Target, an NAD(P)H-dependent oxidoreductase from Nostoc sp. (possibly one domain of it): MPHFTPELDGDTLPTSVRDWRAVLEKYDGVIISTPEYAYGMPGVLKNALDWIVSSGELVGKPVATISASPSELGGSKAHASLVLTLTALAANLVEGGSVTISFIGKKLNANGELTDLNTVQSLKFLLDALVRGIIDNRK

Starting design, a 91-residue minibinder: MRRRFFSSNSPSSLKIILLIFSAPSGVILIIYVRYEGGDEEAEESLLRIIILAVLANALGVVDPGDKIFEADTEEELEEILEFLKELIRRR

Folding the sequences together gives this model.
Amino acid sequence: MPHFTPELDGDTLPTSVRDWRAVLEKYDGVIISTPEYAYGMPGVLKNALDWIVSSGELVGKPVATISASPSELGGSKAHASLVLTLTALAANLVEGGSVTISFIGKKLNANGELTDLNTVQSLKFLLDALVRGIIDNRK
Amino acid sequence: MRRRFFSSNSPSSLKIILLIFSAPSGVILIIYVRYEGGDEEAEESLLRIIILAVLANALGVVDPGDKIFEADTEEELEEILEFLKELIRRR
Repeated sequence: MPHFTPELDGDTLPTSVRDWRAVLEKYDGVIISTPEYAYGMPGVLKNALDWIVSSGELVGKPVATISASPSELGGSKAHASLVLTLTALAANLVEGGSVTISFIGKKLNANGELTDLNTVQSLKFLLDALVRGIIDNRK
Repeated sequence: MRRRFFSSNSPSSLKIILLIFSAPSGVILIIYVRYEGGDEEAEESLLRIIILAVLANALGVVDPGDKIFEADTEEELEEILEFLKELIRRR
């Protein structure tokens, strides 16, 4: 996907951007999992979101967000920035649909599986919130 | 035996996409799951996928390129699960 270029947002829209917008349009709800790079979301994620500002594929669409890292902060800085960007996109950020997972390396069992009960329950709650948002959105 | 969750045209079907991003190239993992509220099997399968995807993100898994998975059956969901497990094993 090329860098966002306002001059290309028209009859010369890149094929990869057209496909990205078409994908989002198909779906009733979105879950975004982001790592944190230098306290921000990855540049590729921000760029993908820049390309849908004018076209509005996330307007009113139910969205849930997740960040996780080995650190105490759990990617909370990138997560906050993502939420601000999604708010600017007029996304329906479902209540209870945001989860930050700190110290994820300490939440694994001996097989390296994420089995921490509180974490699994938080993700289940996030999914339930998204599903409720989708159902409510259809009304 | 293959089991479809629901027809994509059913009023009760839900289409959920899970997006995962990783630098430098960005990974877009698109998971279509047709889901009806109260379908415990579909919810459990999607939850397992979310857990693995989040773990892969947090561990800084190497970019597998742009991957798109669409799943209407348990077999297709299992394929996504095995893909994510393999990504994590490479760590």

The site was a largely hydrophobic surface built around the target's strand from Asp28 to Thr34. On one side lay helical residues such as Trp20, Val23, Val44 and Leu45, and on the other Ile66, Ile104 and the helix carrying Leu123, Leu127 and Ile134. In the starting design, the binder's first strand paired with that target strand through Lys15, Ile17 and Leu19, while a binder helix laid Leu46, Leu47, Ile50, Ile51, Val54, Leu55 and Ala58 against the neighbouring surface.

All the structures and outcomes here were computed, and none was measured in a lab. Each mutant was made from the best design so far, the incumbent, and compared with it.

Changing Ile28 to Val, in the binder's second strand, left predicted affinity about the same. Neither residue made steady contact with the target, so trimming a methyl group had little to disturb in this pose. Ile28 stayed.

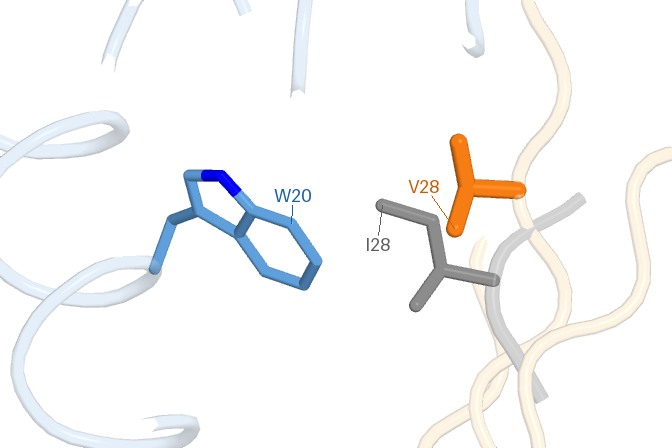
Ile28 to Val near target Trp20, with the old side chain in gray, the new one in orange and target residues in blue. The close-ups each come from a single predicted structure, whose polar contacts are dashed; only those that persist from model to model count as bonds in the text.

Leu29 to Phe, next along that strand, gave a predicted gain. Leu29 had no lasting contact with the target, but the pose shifted and Phe29 formed a backbone-to-backbone hydrogen bond with target Ser33, previously the partner of binder Leu19. The binder's Lys15 lost its backbone pairing with target Asp28, while its Ile17, Ala23 and Ser25 picked up target Val23, Val44 and Tyr37, respectively. The second strand appears to have taken over the pairing from the first. Since the new bond came from the backbone, the ring probably helped indirectly, by favouring this arrangement. This mutant became the incumbent.

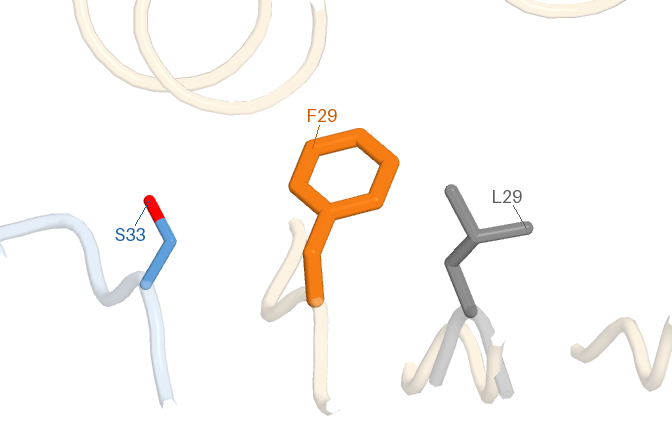
Leu29 to Phe beside target Ser33, with the old binder laid onto the new pose.

With Ile17 to Ser, in the first strand, predicted affinity was lower. Isoleucine had rested against target Val23 and Tyr27, and serine kept only Tyr27. A short polar side chain is a poor cover for that hydrophobic pair, and contacts gained elsewhere evidently did not compensate.

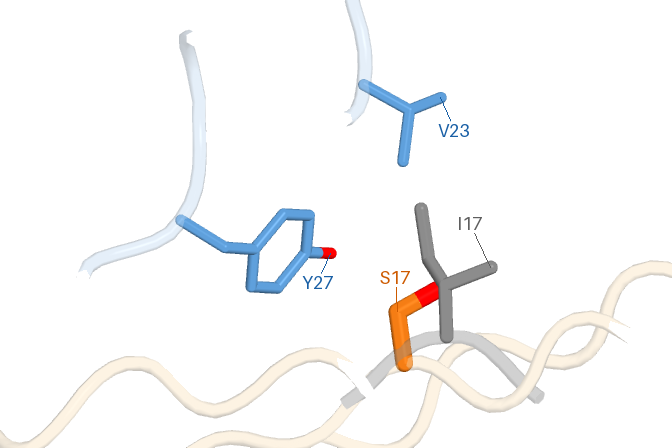
Ile17 to Ser with target Val23 and Tyr27.

The Ile50 to Leu mutant, altered in the binder's helix, was predicted to bind more weakly. Isoleucine had touched target Ile31 and Leu127, whereas leucine kept Ile31 and traded Leu127 for Ile66 and Leu123. Binder Asn57 also lost contact with target Thr34, and binder Ala23 with target Val44. The two side chains are the same size, so the position of the branch probably mattered to the fit.

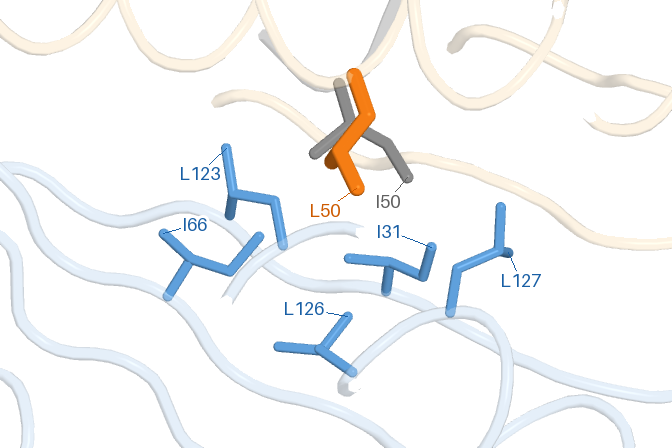
Ile50 to Leu among target Ile31, Ile66, Leu123, Leu126 and Leu127.

Lys15 to Tyr, in the first strand, brought a predicted loss. Lysine only grazed target Tyr27, and tyrosine found no steady partner. Binder Ala23 again came away from target Val44, but such small changes do not really explain the result.

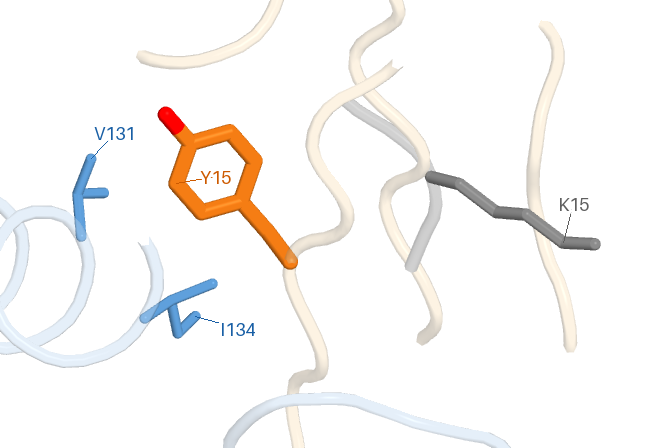
Lys15 to Tyr with target Val131 and Ile134, the old binder laid onto the new pose.

Predicted affinity was much lower for Ala58 to Met. The alanine sat on the binder's helix, close against target Ala68 and Ile104. Methionine kept Ile104 but left Ala68 for the loop residues Ser69 and Pro70. Farther off, binder Ile17, Phe21 and Ser25 lost target Val23, Ala48 and Tyr37, respectively. This suggests that the long side chain lacked room and unsettled the rest of the interface.

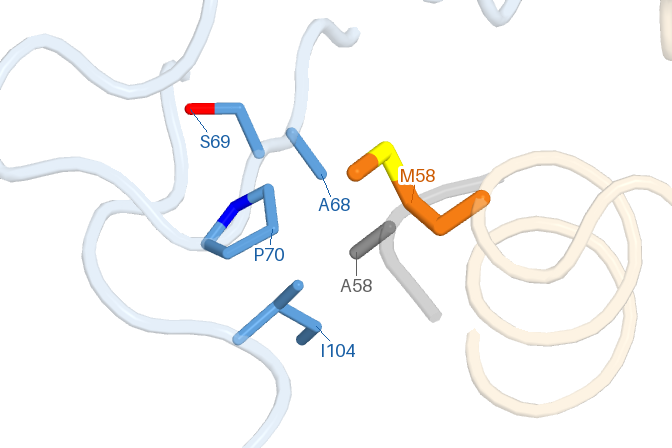
Ala58 to Met with target Ala68, Ser69, Pro70 and Ile104.

Its helix neighbour was changed in the Asn57 to Trp mutant, which was predicted to bind far more weakly. Asparagine had hydrogen bonded to target Ser33 while lying against Thr34 and Pro35. Tryptophan kept the latter two and added Ala68, but gave up the hydrogen bond. Binder Ile17, Phe21 and Ala23 all lost contacts too, despite a salt bridge forming between binder Glu70 and target Lys26. A compact amide seems to suit this polar spot much better than a bulky ring.

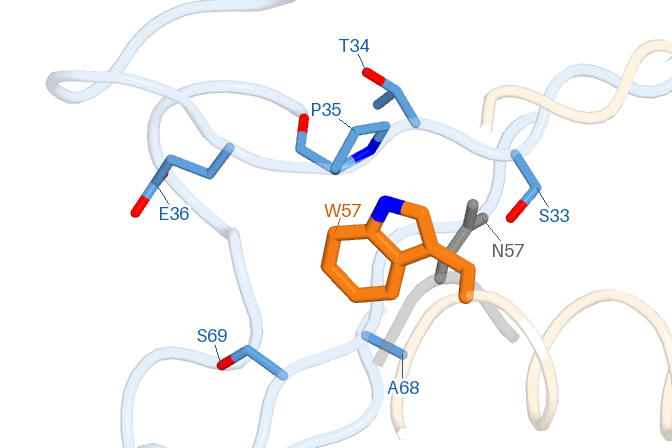
Asn57 to Trp with target Ser33, Thr34, Pro35 and Ala68.

Ile28 to Ser produced a predicted loss. In the incumbent's pose, Ile28 was now nestled against target Pro35, Pro42 and Leu45, and serine held none of them. The binder shifted and recovered contacts of the starting design, including the pairing of its Lys15 with target Asp28. Ile28 therefore probably helped anchor the newer pose. The harmless valine substitution had been tested in the earlier pose, when this position had no such role.

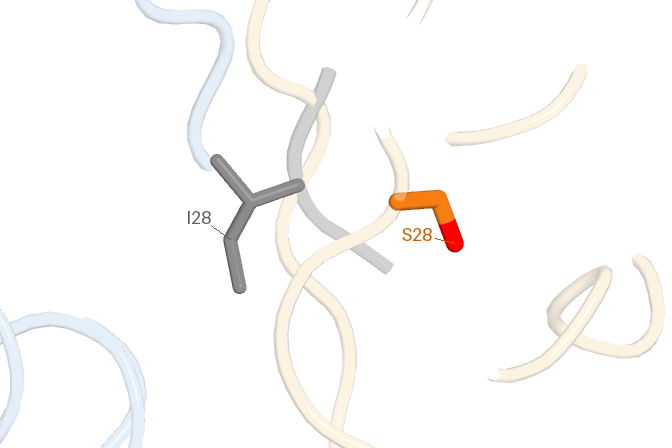
Ile28 to Ser, with the old binder laid onto the new pose and no target residue close enough to draw.

Leu55 to Glu, on the helix, made no clear difference to predicted affinity. Leucine had leaned on target Leu108. Glutamate instead lay along target Glu113 and Leu114 and hydrogen bonded to the backbone of Leu114, while binder Leu59 took up Leu108. However, binder Val54 exchanged target Ile66 for Ile101, and binder Asn57 lost its bond to target Ser33. Gains and losses may have cancelled, and Leu55 was retained.

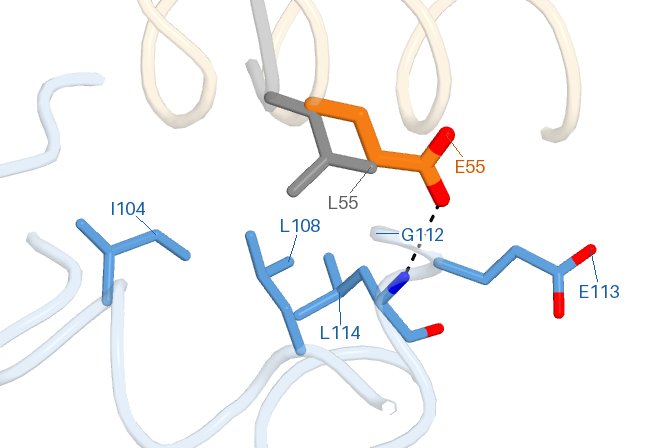
Leu55 to Glu with target Ile104, Leu108, Glu113 and Leu114.

A large predicted loss followed from Val54 to Phe, also on the helix. Valine had a modest contact with target Ile66. The ring kept that and reached target Ala68, Ile101, Ile104, Leu114, Thr119 and Leu123 as well. Meanwhile binder Ile51 lost target Val120, and binder Phe21 and Ala23 lost target Ala48 and Val44. The likely reading is overcrowding: an oversized side chain can touch many residues while prying other parts of the binder away.

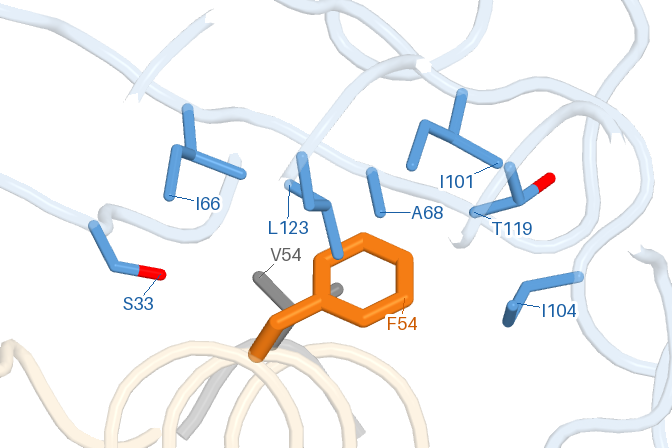
Val54 to Phe among target Ile66, Ala68, Ile101, Ile104, Thr119 and Leu123.

The Phe29 to Pro mutant had lower predicted affinity. The backbone hydrogen bond to target Ser33 disappeared, which makes sense because proline has no amide hydrogen to donate and fits poorly in a paired strand. The pose shifted, binder Ile28 left target Pro42, and binder Pro11 and Ser13 returned to target Arg138, as in the starting design.

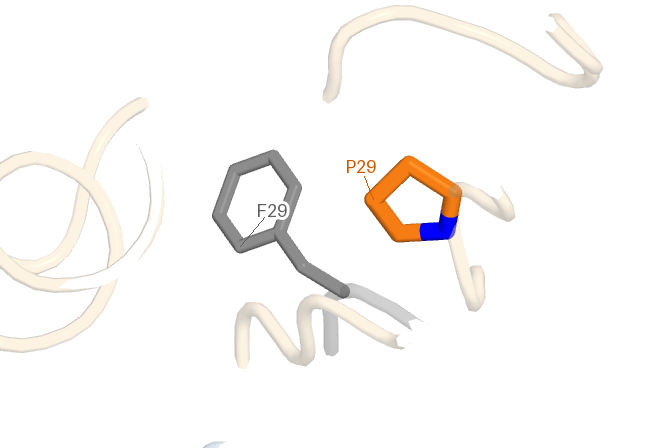
Phe29 to Pro, with the old binder laid onto the new pose and no target residue near enough to show.

Leu19 to Arg, in the first strand, was predicted to bind more tightly. Leucine had lain against target Trp20, while arginine only brushed Trp20 and Met1, and binder Tyr32 lost its contact with target Val30. The contacts do not account for the gain. One possibility is that the shift in pose had left this position exposed enough to favour a charged side chain. The mutant became the incumbent, carrying both Phe29 and Arg19.

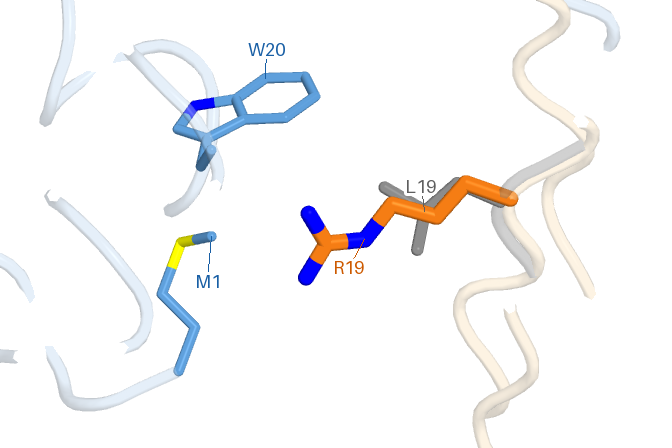
Leu19 to Arg with target Met1 and Trp20.

Reversing a charge on the helix with Glu43 to Arg left predicted affinity essentially unchanged. Glutamate had been close to the like-charged target Asp128, and arginine formed a salt bridge with it and touched target Val131. That looks attractive on paper, but water screens charges at the rim of an interface, which may be why it counted for little. Glu43 stayed.

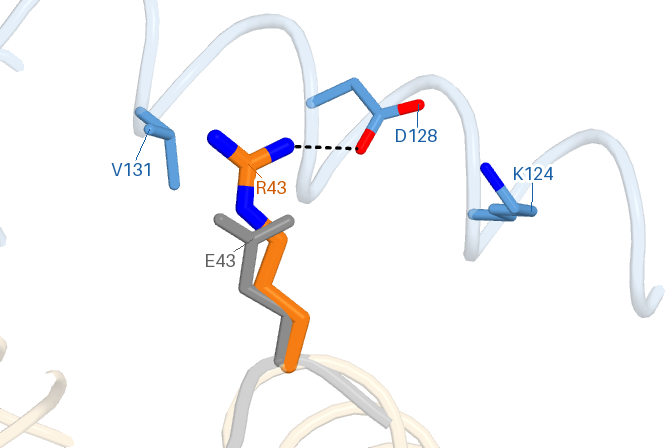
Glu43 to Arg with target Lys124, Asp128 and Val131.

Val27 to Ser, in the second strand, came out as a predicted loss. Valine made only glancing contact with target Ser33 and Pro35, and serine with Pro35 alone. So small a difference explains little. Valine favours strand geometry more than serine does, so the cost may have arisen within the binder.

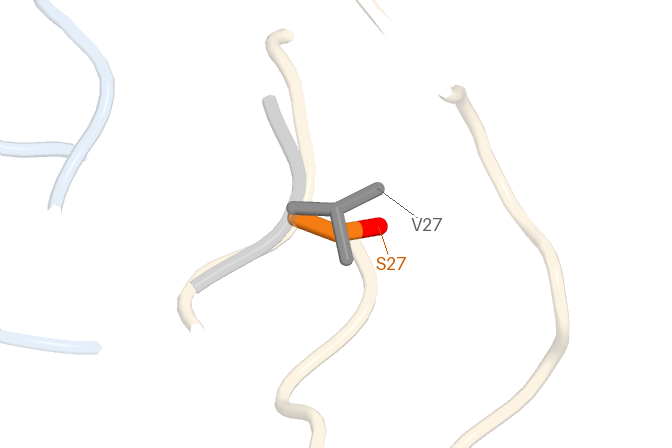
Val27 to Ser, with no target residue close enough to appear.

Predicted affinity was also lower after Ile31 to Leu in the same binder strand. Both residues made a backbone hydrogen bond with the target's own Ile31. Elsewhere, binder Asn57 lost its bond to the backbone of target Thr34, and binder Ala23 moved from target Val44 to Tyr37. With the local pairing intact the cause is uncertain, though isoleucine's beta branch may have held the strand in better shape.

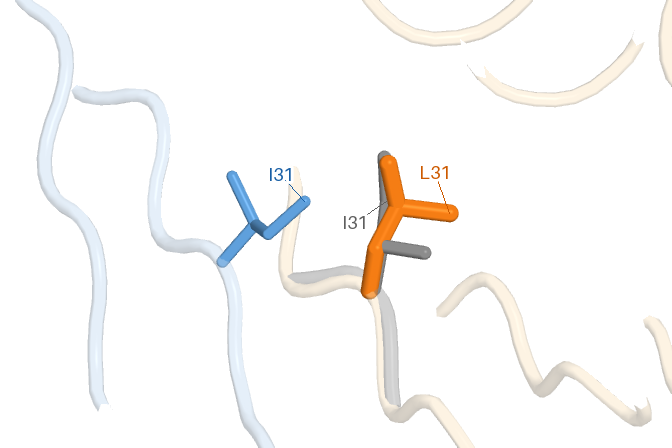
Binder Ile31 to Leu with the target's Ile31.

The Ala58 to Asn mutant was predicted to bind more weakly. Asparagine kept alanine's contacts with target Ala68 and Ile104, but the adjacent binder Asn57 no longer lay against target Ser33 or bonded to the Thr34 backbone. Taken with the methionine result, this suggests a tight space where a larger side chain, polar or not, disturbs the fit.

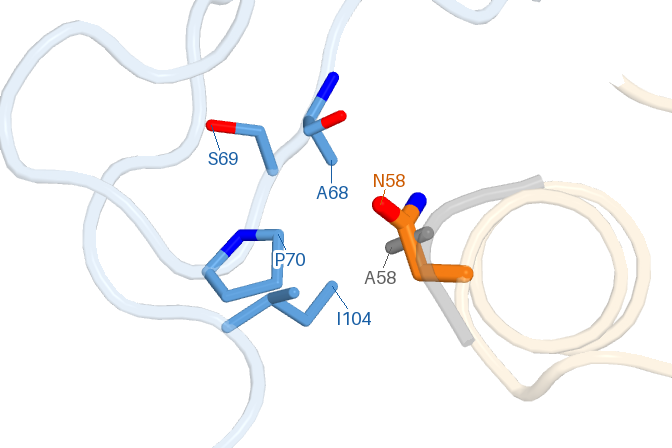
Ala58 to Asn with target Ala68, Ser69, Pro70 and Ile104.

Leu59 to Met, on the helix, had no appreciable effect on predicted affinity. Leucine skimmed target Leu108, and methionine just as lightly skimmed target Ile104. One peripheral hydrophobic contact seems to have been as good as the other, and the incumbent stood.

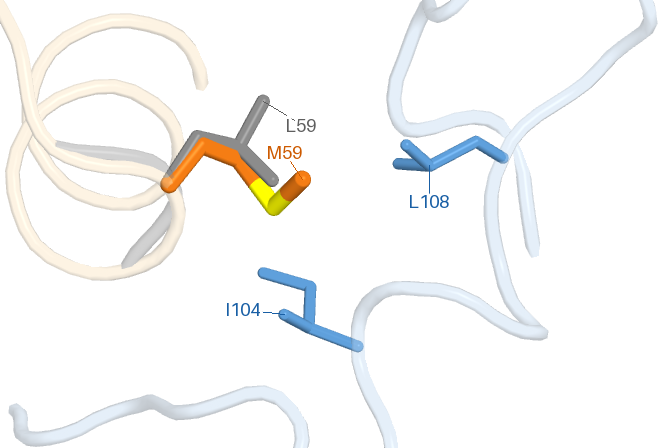
Leu59 to Met with target Ile104 and Leu108.

The best design overall carried Leu29 to Phe and Leu19 to Arg. It was predicted to bind far more tightly than the starting design, and its interface was modelled with confidence.

Final design: MRRRFFSSNSPSSLKIILRIFSAPSGVIFIIYVRYEGGDEEAEESLLRIIILAVLANALGVVDPGDKIFEADTEEELEEILEFLKELIRRR

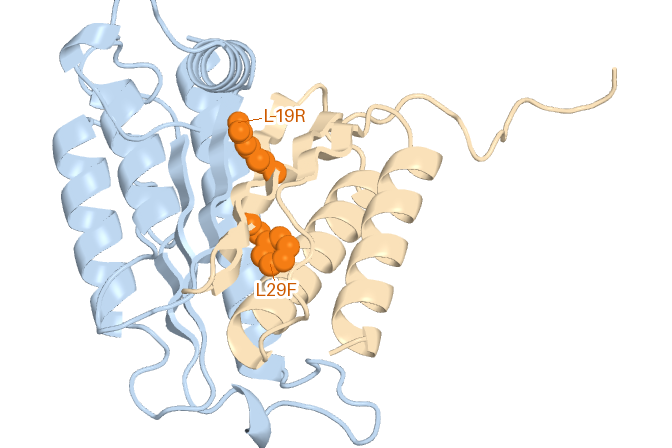
The final complex, with the target in pale blue, the binder in pale orange and the side chains that differ from the start as orange spheres.

For this target, the predictions favoured a binder whose second strand paired with the target's Asp28 to Ser33 stretch, through the backbones of binder Phe29, Ile31 and Val33. That strand did better with beta-branched residues at 27 and 31, a hydrophobic residue at 28 against target Pro42 and Leu45, and Phe rather than Leu or Pro at 29. Its Ile30, Tyr32 and Tyr35 covered further hydrophobic surface, including target Trp20, Tyr27 and Ile134, though they were never varied. In the first strand, the predictions preferred a hydrophobic Ile17 against target Val23 and Tyr27, along with Lys15 and Arg19 for less clear reasons.

On the binder's helix, they favoured a close fit: Ile50 against target Ile31 and Leu127, a compact Val54 on target Ile66, Asn57 hydrogen bonding to target Ser33 and Thr34, and a small Ala58 beside target Ala68 and Ile104. Binder positions 43, 55 and 59 tolerated the substitutions tried without benefiting. The changes to avoid were serine in place of the strands' hydrophobic residues, proline in the paired strand and, above all, bulky side chains at 54, 57 or 58, which gave the largest predicted losses.